# Editing a nanobody against an HPt domain-containing protein

Target, an HPt domain-containing protein from Alteromonadaceae: MVLDKQEALDRLGGNIDLLKMLVTKFVGDYQAIPQDINQFLAAGNTEEALRYVHSIKGAAANLGMHDLMQSAKVCEDNIRANNSLTDSEISELDNAYQAVVSASQQL

Starting nanobody, numbered sequentially along the chain: QVQLVESGGGVVQTGDSLMLSCTVSGHTFSLLVMGWFRQTPRKQREFVAAIDTDDGSTIYGNSVKGRFTVSRDNAKNMVYLRMNSLKPEDTAVYFCAVVPRVPSEEYGYGWYFYWGQGTQVTVSS

Folding the sequences together gives this model.
């Protein structure tokens, strides 16, 4: 599920305007996923990259963005296992994010 | 650790006003949204009000719109709820809530709701 509106509303006390506000802020905060992750990994900042994808996972879970949450979880697991991500893994995360951007326009 | 401390709750009469405040501390990061929820026994938590920390815009639950006002003091990381024209239906535990931006210096904070322990508001007939 790209964006489960009813699940997100249930977590937010039933208010659509709060959901819209939070989704707008989320979309703005994560608009540069490949650049941000590559910057952390190029600098050897594995812990920063882990925090970054963990934060995406947490936000996506709270906002009903299950596909993005799952993509972020895969990235989190792979950073823990390999201390890095492949270009394909980063691209899949960004694709899941872009799907959320598109879905957010239907709120 | 983010710490939220509510104050200002109490017992009041129908038609009275009350101001709640919440101090947010124990962090080195910015907040995205600050707000208020309430809960009565046997009911789901209800959204009351929120304020966007970037542009100051406010959102209200339908049951409190026109009677309640949310505001903040950025310098002190405080959020307030002014409650006017109180009704018995407003009786609840009121929770301060915040959504932090990801902190640069701490792990485990994402886009999570952090909740205070709540303050009781009781409105008598």
């Amino acid at each position: 599920m790209v964006l489960d509106k009813q699940e997100a509303l249930d977590r937010l006390g039933g208010n659509i305007d709060l959901l819209k506000m939070l989704v707008t802020k989320f979309v703005g905060d994560y608009q540069a996923i490949p650049q941000d992750i590559n910057q952390f990994l190029a600098a050897g900042n594995t812990e920063e990259a882990l925090r970054y994808v963990h934060s995406i996972k947490g936000a996506a879970a709270n906002l009903g963005m299950h596909d993005l949450m799952q993509s972020a979880k895969v990235c989190e697991d792979n950073i823990r296992a390999n201390n890095s991500l492949t270009d394909s893994e980063i691209s899949e995360l960004d694709n899941a994010y872009q799907a959320v951007v598109s879905a957010s326009q239907q709120l | 650790q983010v710490q939220l401390v509510e104050s200002g709750g109490g017992v009041v009469q129908t038609g009275d006003s009350l101001m709640l405040s919440c101090t947010v501390s124990g962090h080195t990061f910015s907040l995205l949204v600050m707000g208020w929820f309430r809960q009565t026994p046997r009911k789901q938590r209800e959204f009351v009000a929120a304020i966007d920390t970037d542009d100051g815009s406010t959102i209200y639950g339908n049951s409190v719109k026109g009677r309640f006002t949310v505001s903040r003091d950025n310098a002190k990381n405080m959020v307030y709820l002014r409650m006017n024209s109180l009704k018995p239906e407003d009786t609840a535990v009121y929770f301060c809530a915040v959504v932090p931006r990801v902190p640069s210096e701490e792990y485990g904070y994402g886009w999570y709701f952090y909740w205070g322990q709540g303050t009781q508001v009781t409105v008598s007939s």

All structures and binding outcomes here are computed predictions, with no experiment behind them.

## Trial 1

Are Ile59His and Ser104Thr together likely to hurt the interaction?

Result: Yes, they likely hurt it badly. In CDR2, Ile59 rests against target Asp17, Leu18 and Met21, whereas histidine reaches only Met21. CDR3 position 104 loses a faint contact with target Arg51, and the binder shifts. The Leu18 and Met21 patch may prefer an aliphatic partner, though neither edit is isolated.

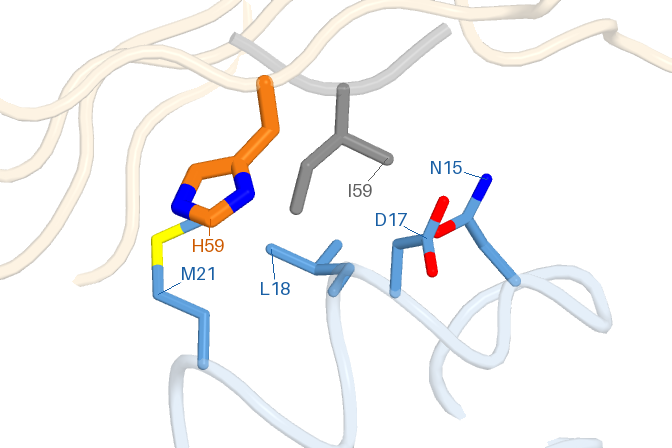
Ile59His near target Asn15, Asp17, Leu18 and Met21, with the old side chain gray, the new one orange and target residues blue. The close-ups each come from a single predicted structure, whose polar contacts are dashed; the text counts only contacts that most of the models share.

## Trial 2

Is the predicted effect of Asp52Trp on affinity positive, negative or null?

Result: Strongly negative. Asp52 in CDR2 touches target Met21 and forms a salt bridge with target Lys25. With tryptophan, the binder cannot be placed reliably, plausibly because a bulky neutral ring replaces a compact countercharge.

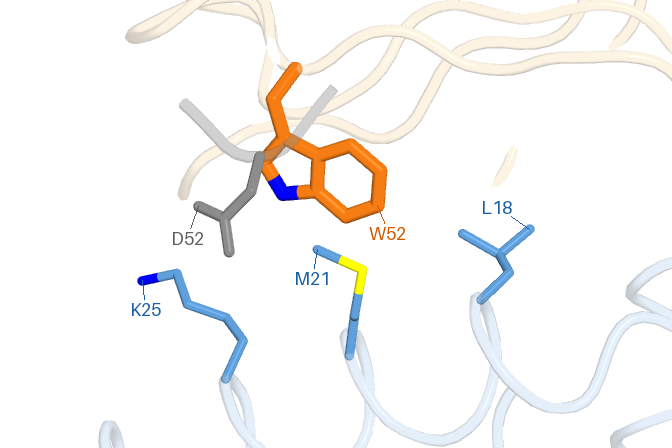
Asp52Trp near target Leu18, Met21 and Lys25.

## Trial 3

How does Tyr107Ala affect the predicted favorability of binding?

Result: It is essentially unaffected, and the edit is not kept. This CDR3 tyrosine hydrogen-bonds to target Glu47 and lies against target Arg51. Alanine does neither, so those contacts appear dispensable.

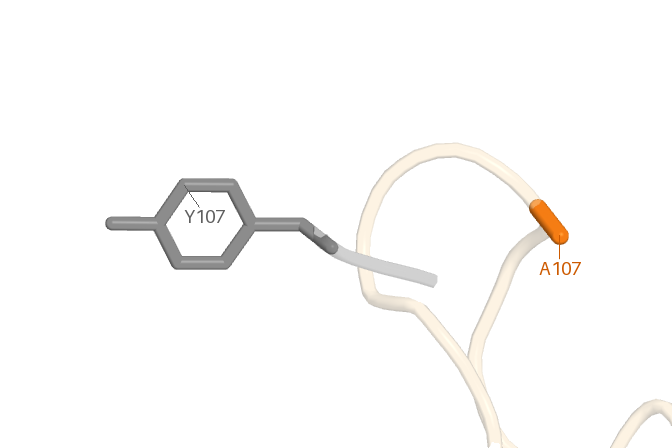
Tyr107Ala, with the old binder overlaid on the new pose.

## Trial 4

Are Arg101Glu and Tyr107Arg likely to weaken binding?

Result: Yes, they likely do. In CDR3, Arg101's salt bridge to target Asp29 gives way to neighboring negative charges, and position 107 loses its contacts. Since alanine is tolerated at 107, the charge reversal is the likelier cause.

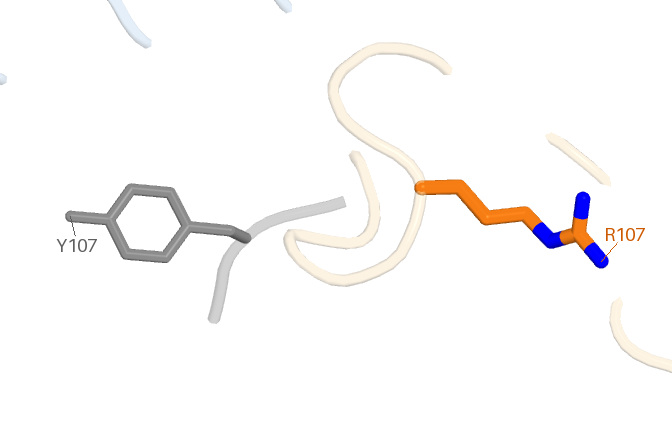
Tyr107Arg, with the old binder overlaid on the new pose.

## Trial 5

What is the expected effect on affinity of Val33Leu, Arg101Lys, Gly110Leu and Phe113Val?

Result: Strongly negative. Beforehand, Val33 in CDR1 meets target Met21, Leu22 and Lys25. In CDR3, Arg101 pairs with target Asp29, Gly110 grazes target Ser55 and Phe113 touches target Leu12. The variant has no dependable pose, so no single edit can be blamed.

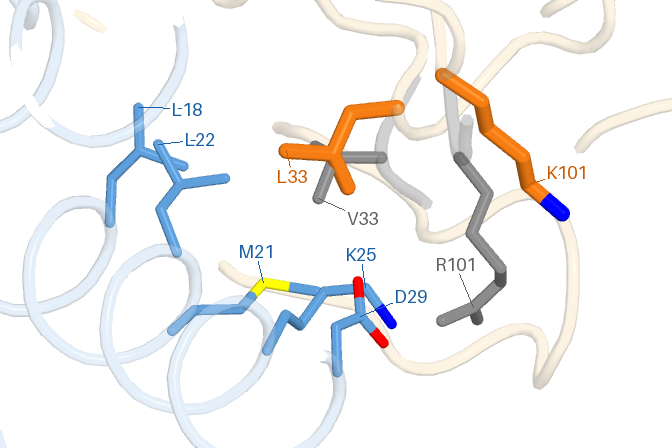
Val33Leu and Arg101Lys near target Leu18, Met21, Leu22, Lys25 and Asp29.

## Trial 6

How do Asp54Ile and Phe113Gly affect the computed favorability of binding?

Result: It drops sharply. Isoleucine removes a CDR2 salt bridge to target Lys25, glycine removes the ring against target Leu12, and the binder repositions. Either loss could matter.

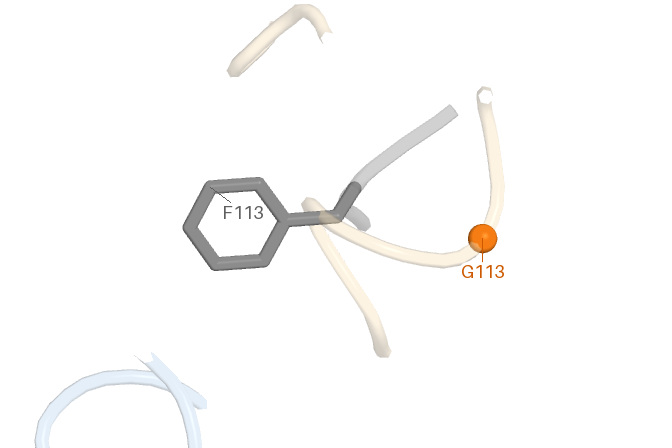
Phe113Gly, with the old binder overlaid on the new pose.

## Trial 7

Would Arg101Gln with Tyr107Asp be expected to hurt the interaction?

Result: Yes, it likely suffers. Neither new residue holds a target contact, so the bridge to target Asp29 disappears along with the tyrosine's contacts. Suspicion again falls on losing Arg101. The starting sequence remains the working design.

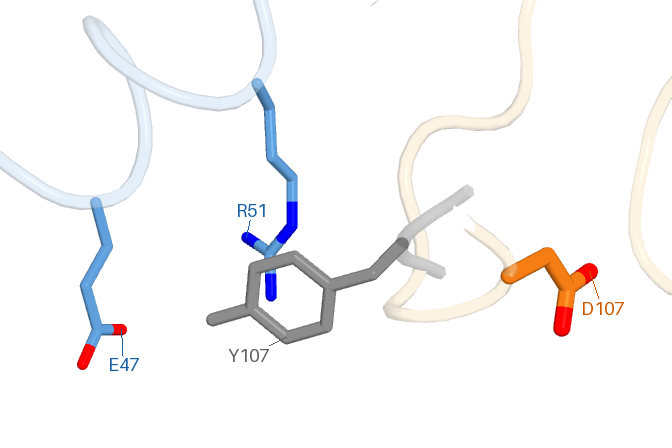
Tyr107Asp near target Glu47 and Arg51.

## Trial 8

Is the predicted effect of Glu105Pro and Glu106Asn on affinity positive, negative or null?

Result: Positive, and both enter the working design. Neither CDR3 glutamate engages the target steadily. Afterward, Pro105 only brushes target Arg51 and Asn106 stays free. Elsewhere, binder Trp111 gains a hydrogen bond to target Asp29, and binder Phe113 meets target Asn62. The benefit may be indirect, through loop shape or reduced negative charge.

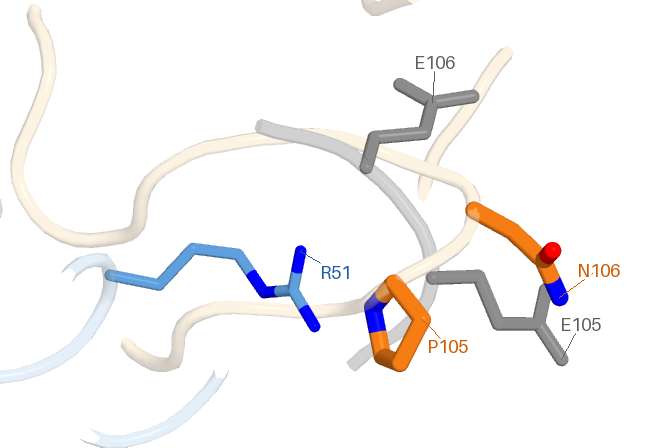
Glu105Pro and Glu106Asn near target Arg51.

## Trial 9

How does predicted binding strength respond to Ser57Met, Ile59Lys, Pro103Gln and Trp111Asn?

Result: It falls steeply. Binder Ser57 and Pro103 hardly reach the target, but Ile59 contacts target Asp17 and Met21. Trp111 in CDR3 nestles against target Leu22, Lys25, Phe26, Tyr30 and Ala59. The variant finds no convincing placement, plausibly because it loses both nonpolar side chains at 59 and 111.

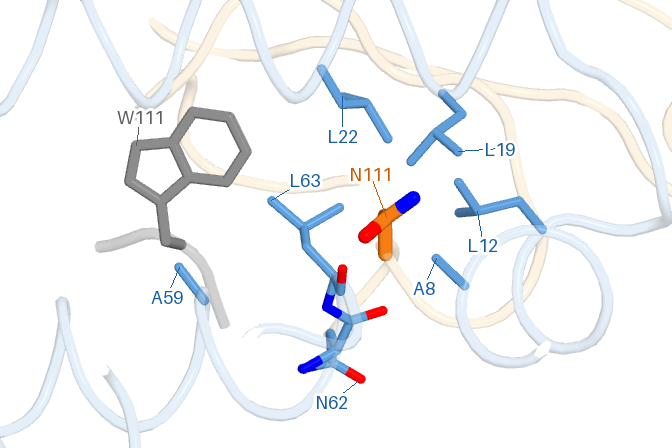
Trp111Asn, overlaid on the earlier design's pose, with target Ala8, Leu12, Leu19, Leu22, Ala59, Asn62 and Leu63.

## Trial 10

Is Val33Glu likely to hurt the interaction?

Result: Yes, the predicted damage is large. Valine sits against target Leu22 and Lys25, and with glutamate no reliable pose emerges. Despite the nearby lysine, this spot may be too tight or too hydrophobic for a carboxylate.

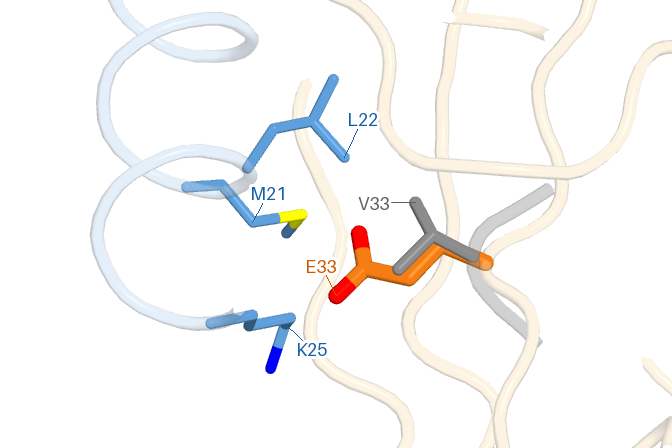
Val33Glu, overlaid on the earlier design's pose, with target Met21, Leu22 and Lys25.

## Trial 11

What is the predicted effect on affinity of Leu31Asn, Tyr107Gly, Tyr109Lys and Gly110Leu?

Result: Positive, and all four are kept. In CDR3, position 109 leaves target Arg51 and His54 for target Asp29 and a backbone hydrogen bond to target Tyr30. Leu110 lies against target Arg51, Tyr52 and Ser55, where glycine only skims Ser55. Gly107 scarcely touches the target, and CDR1 position 31 stays clear. Leucine's added packing may help, but the credit cannot be divided.

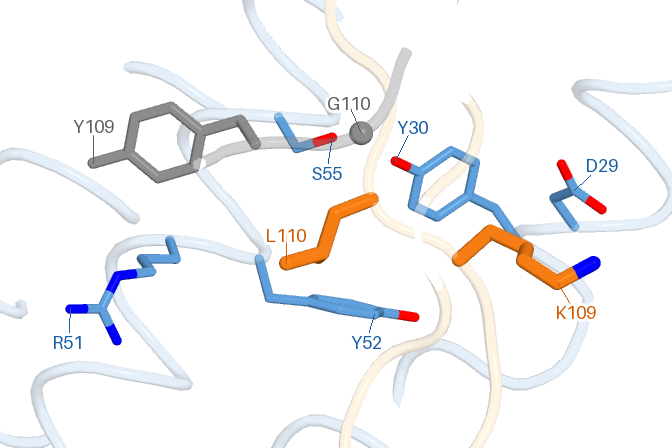
Tyr109Lys and Gly110Leu near target Asp29, Tyr30, Arg51, Tyr52 and Ser55, with the old binder overlaid on the new pose.

## Trial 12

How does Arg101Ala affect the modelled favorability of binding?

Result: It goes down sharply. Alanine loses the salt bridge to target Asp29 and the packing against target Lys25. Binder Asp54 also loses its bridge to that lysine. This lone edit supports the earlier suspicion: arginine seems both to pair with the target and to steady neighboring contacts.

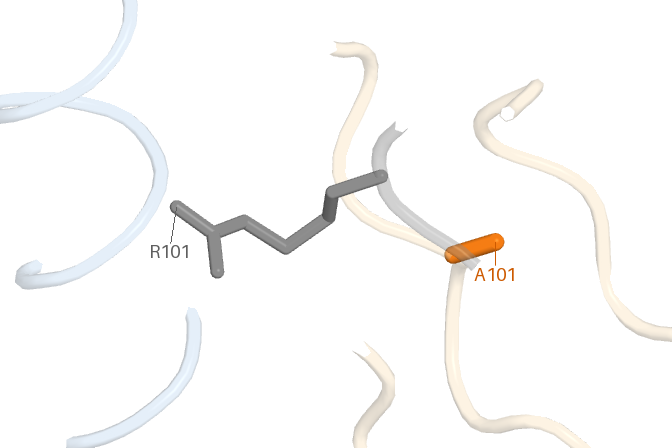
Arg101Ala, with the old binder overlaid on the new pose.

## Trial 13

Are Pro100Ala and Pro103Ile likely to hurt the interaction?

Result: No, they are predicted to help, and both are kept. Neither CDR3 position has a lasting target contact before or after. However, binder Val99 now meets target Leu22 and binder Ser104 hydrogen-bonds to target Glu48, while a framework hydrogen bond to target Arg11 disappears. Removing the rigid prolines may let the loop settle differently.

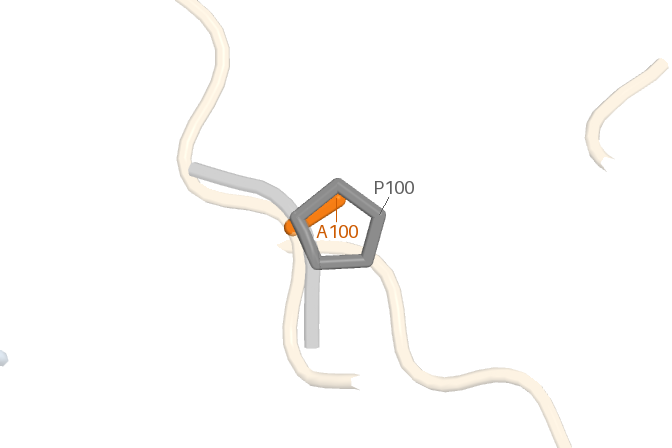
Pro100Ala in close-up.

## Trial 14

Is the computed effect of Arg101His, Lys109Leu, Leu110Lys and Phe113Leu on affinity positive, negative or null?

Result: Strongly negative. Arg101 and Lys109 by now both form salt bridges with target Asp29, and both bridges vanish. Lys110 keeps only a glancing contact with target Ser55, and Leu113 leaves target Ala59 and Asn62. Losing Arg101 could explain much of this, though the other edits may contribute.

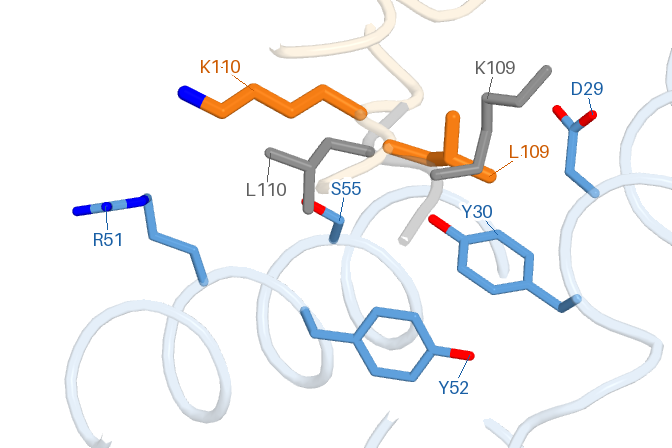
Lys109Leu and Leu110Lys near target Asp29, Tyr30, Arg51, Tyr52 and Ser55.

## Trial 15

How does Val33Ala affect the predicted favorability of binding?

Result: It goes up, and alanine joins the working design. Valine presses on target Met21, Leu22 and Lys25, whereas alanine only grazes the first two. Binder Leu32 now packs against that lysine, and binder Arg101 no longer does. A smaller side chain may let CDR1 sit more comfortably on the helix.

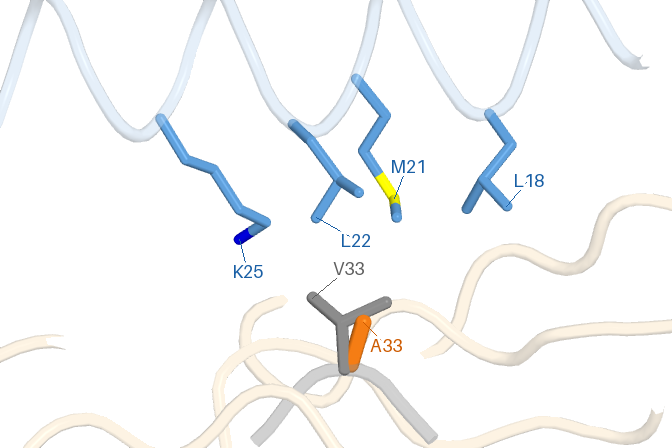
Val33Ala near target Leu18, Met21, Leu22 and Lys25.

## Trial 16

Is Asn106Gly likely to hurt the interaction?

Result: No, it probably stays about the same, and asparagine is retained. Glycine gives up side-chain contacts with target Phe40 and Glu48 but preserves backbone hydrogen bonds to target Gln39 and Glu48. The backbone may be what matters at this CDR3 position.

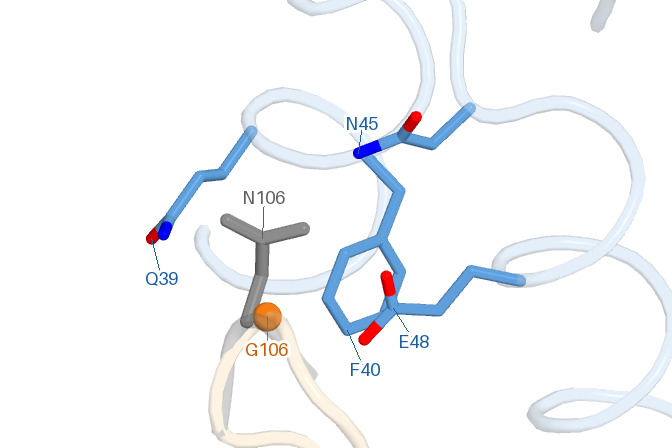
Asn106Gly near target Gln39, Phe40, Asn45 and Glu48.

## What this target wants from a binder

The best design carries Leu31Asn, Val33Ala, Pro100Ala, Pro103Ile, Glu105Pro, Glu106Asn, Tyr107Gly, Tyr109Lys and Gly110Leu. Its interface is confidently modelled and predicted to be far better than the starting one.

Final sequence: QVQLVESGGGVVQTGDSLMLSCTVSGHTFSNLAMGWFRQTPRKQREFVAAIDTDDGSTIYGNSVKGRFTVSRDNAKNMVYLRMNSLKPEDTAVYFCAVVARVISPNGGKLWYFYWGQGTQVTVSS

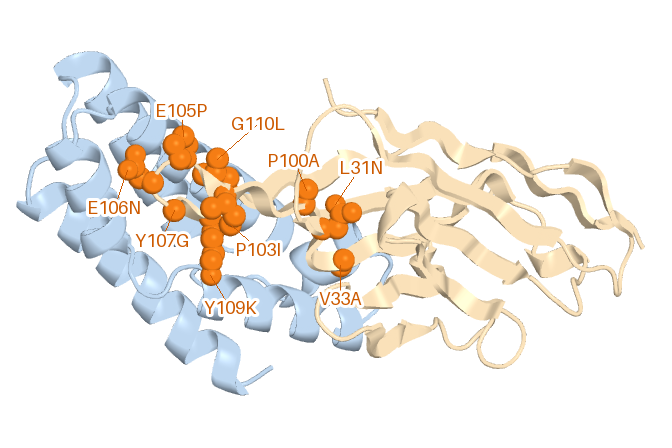
The final complex, with the target pale blue, the binder pale orange and side chains that differ from the start as orange spheres.

The predictions favor complementary charges along one helix: binder Asp52 and Asp54 facing target Lys25, and binder Arg101 and Lys109 facing target Asp29. Single edits support Asp52 and Arg101, while evidence for the other two comes from combined edits.

They also favor nonpolar packing, although no trial isolates it. Aromatic Trp111 lies against target Phe26, Tyr30 and Ala59, and Phe113 against target Ala59, Asn62 and Leu63. Aliphatic Ile59 covers target Leu18 and Met21, and Leu110 meets target Tyr52. Framework Phe37 and Phe47, never edited, cover the region around target Gly13.

Binder position 33 fares best with a small nonpolar side chain, while 106 and 107 tolerate trimming. CDR3 residues outside the interface are worth varying. The predictions argue against glutamate at 33, a bulky neutral residue at 52, replacing Arg101 and stripping the aromatic rings from 111 or 113.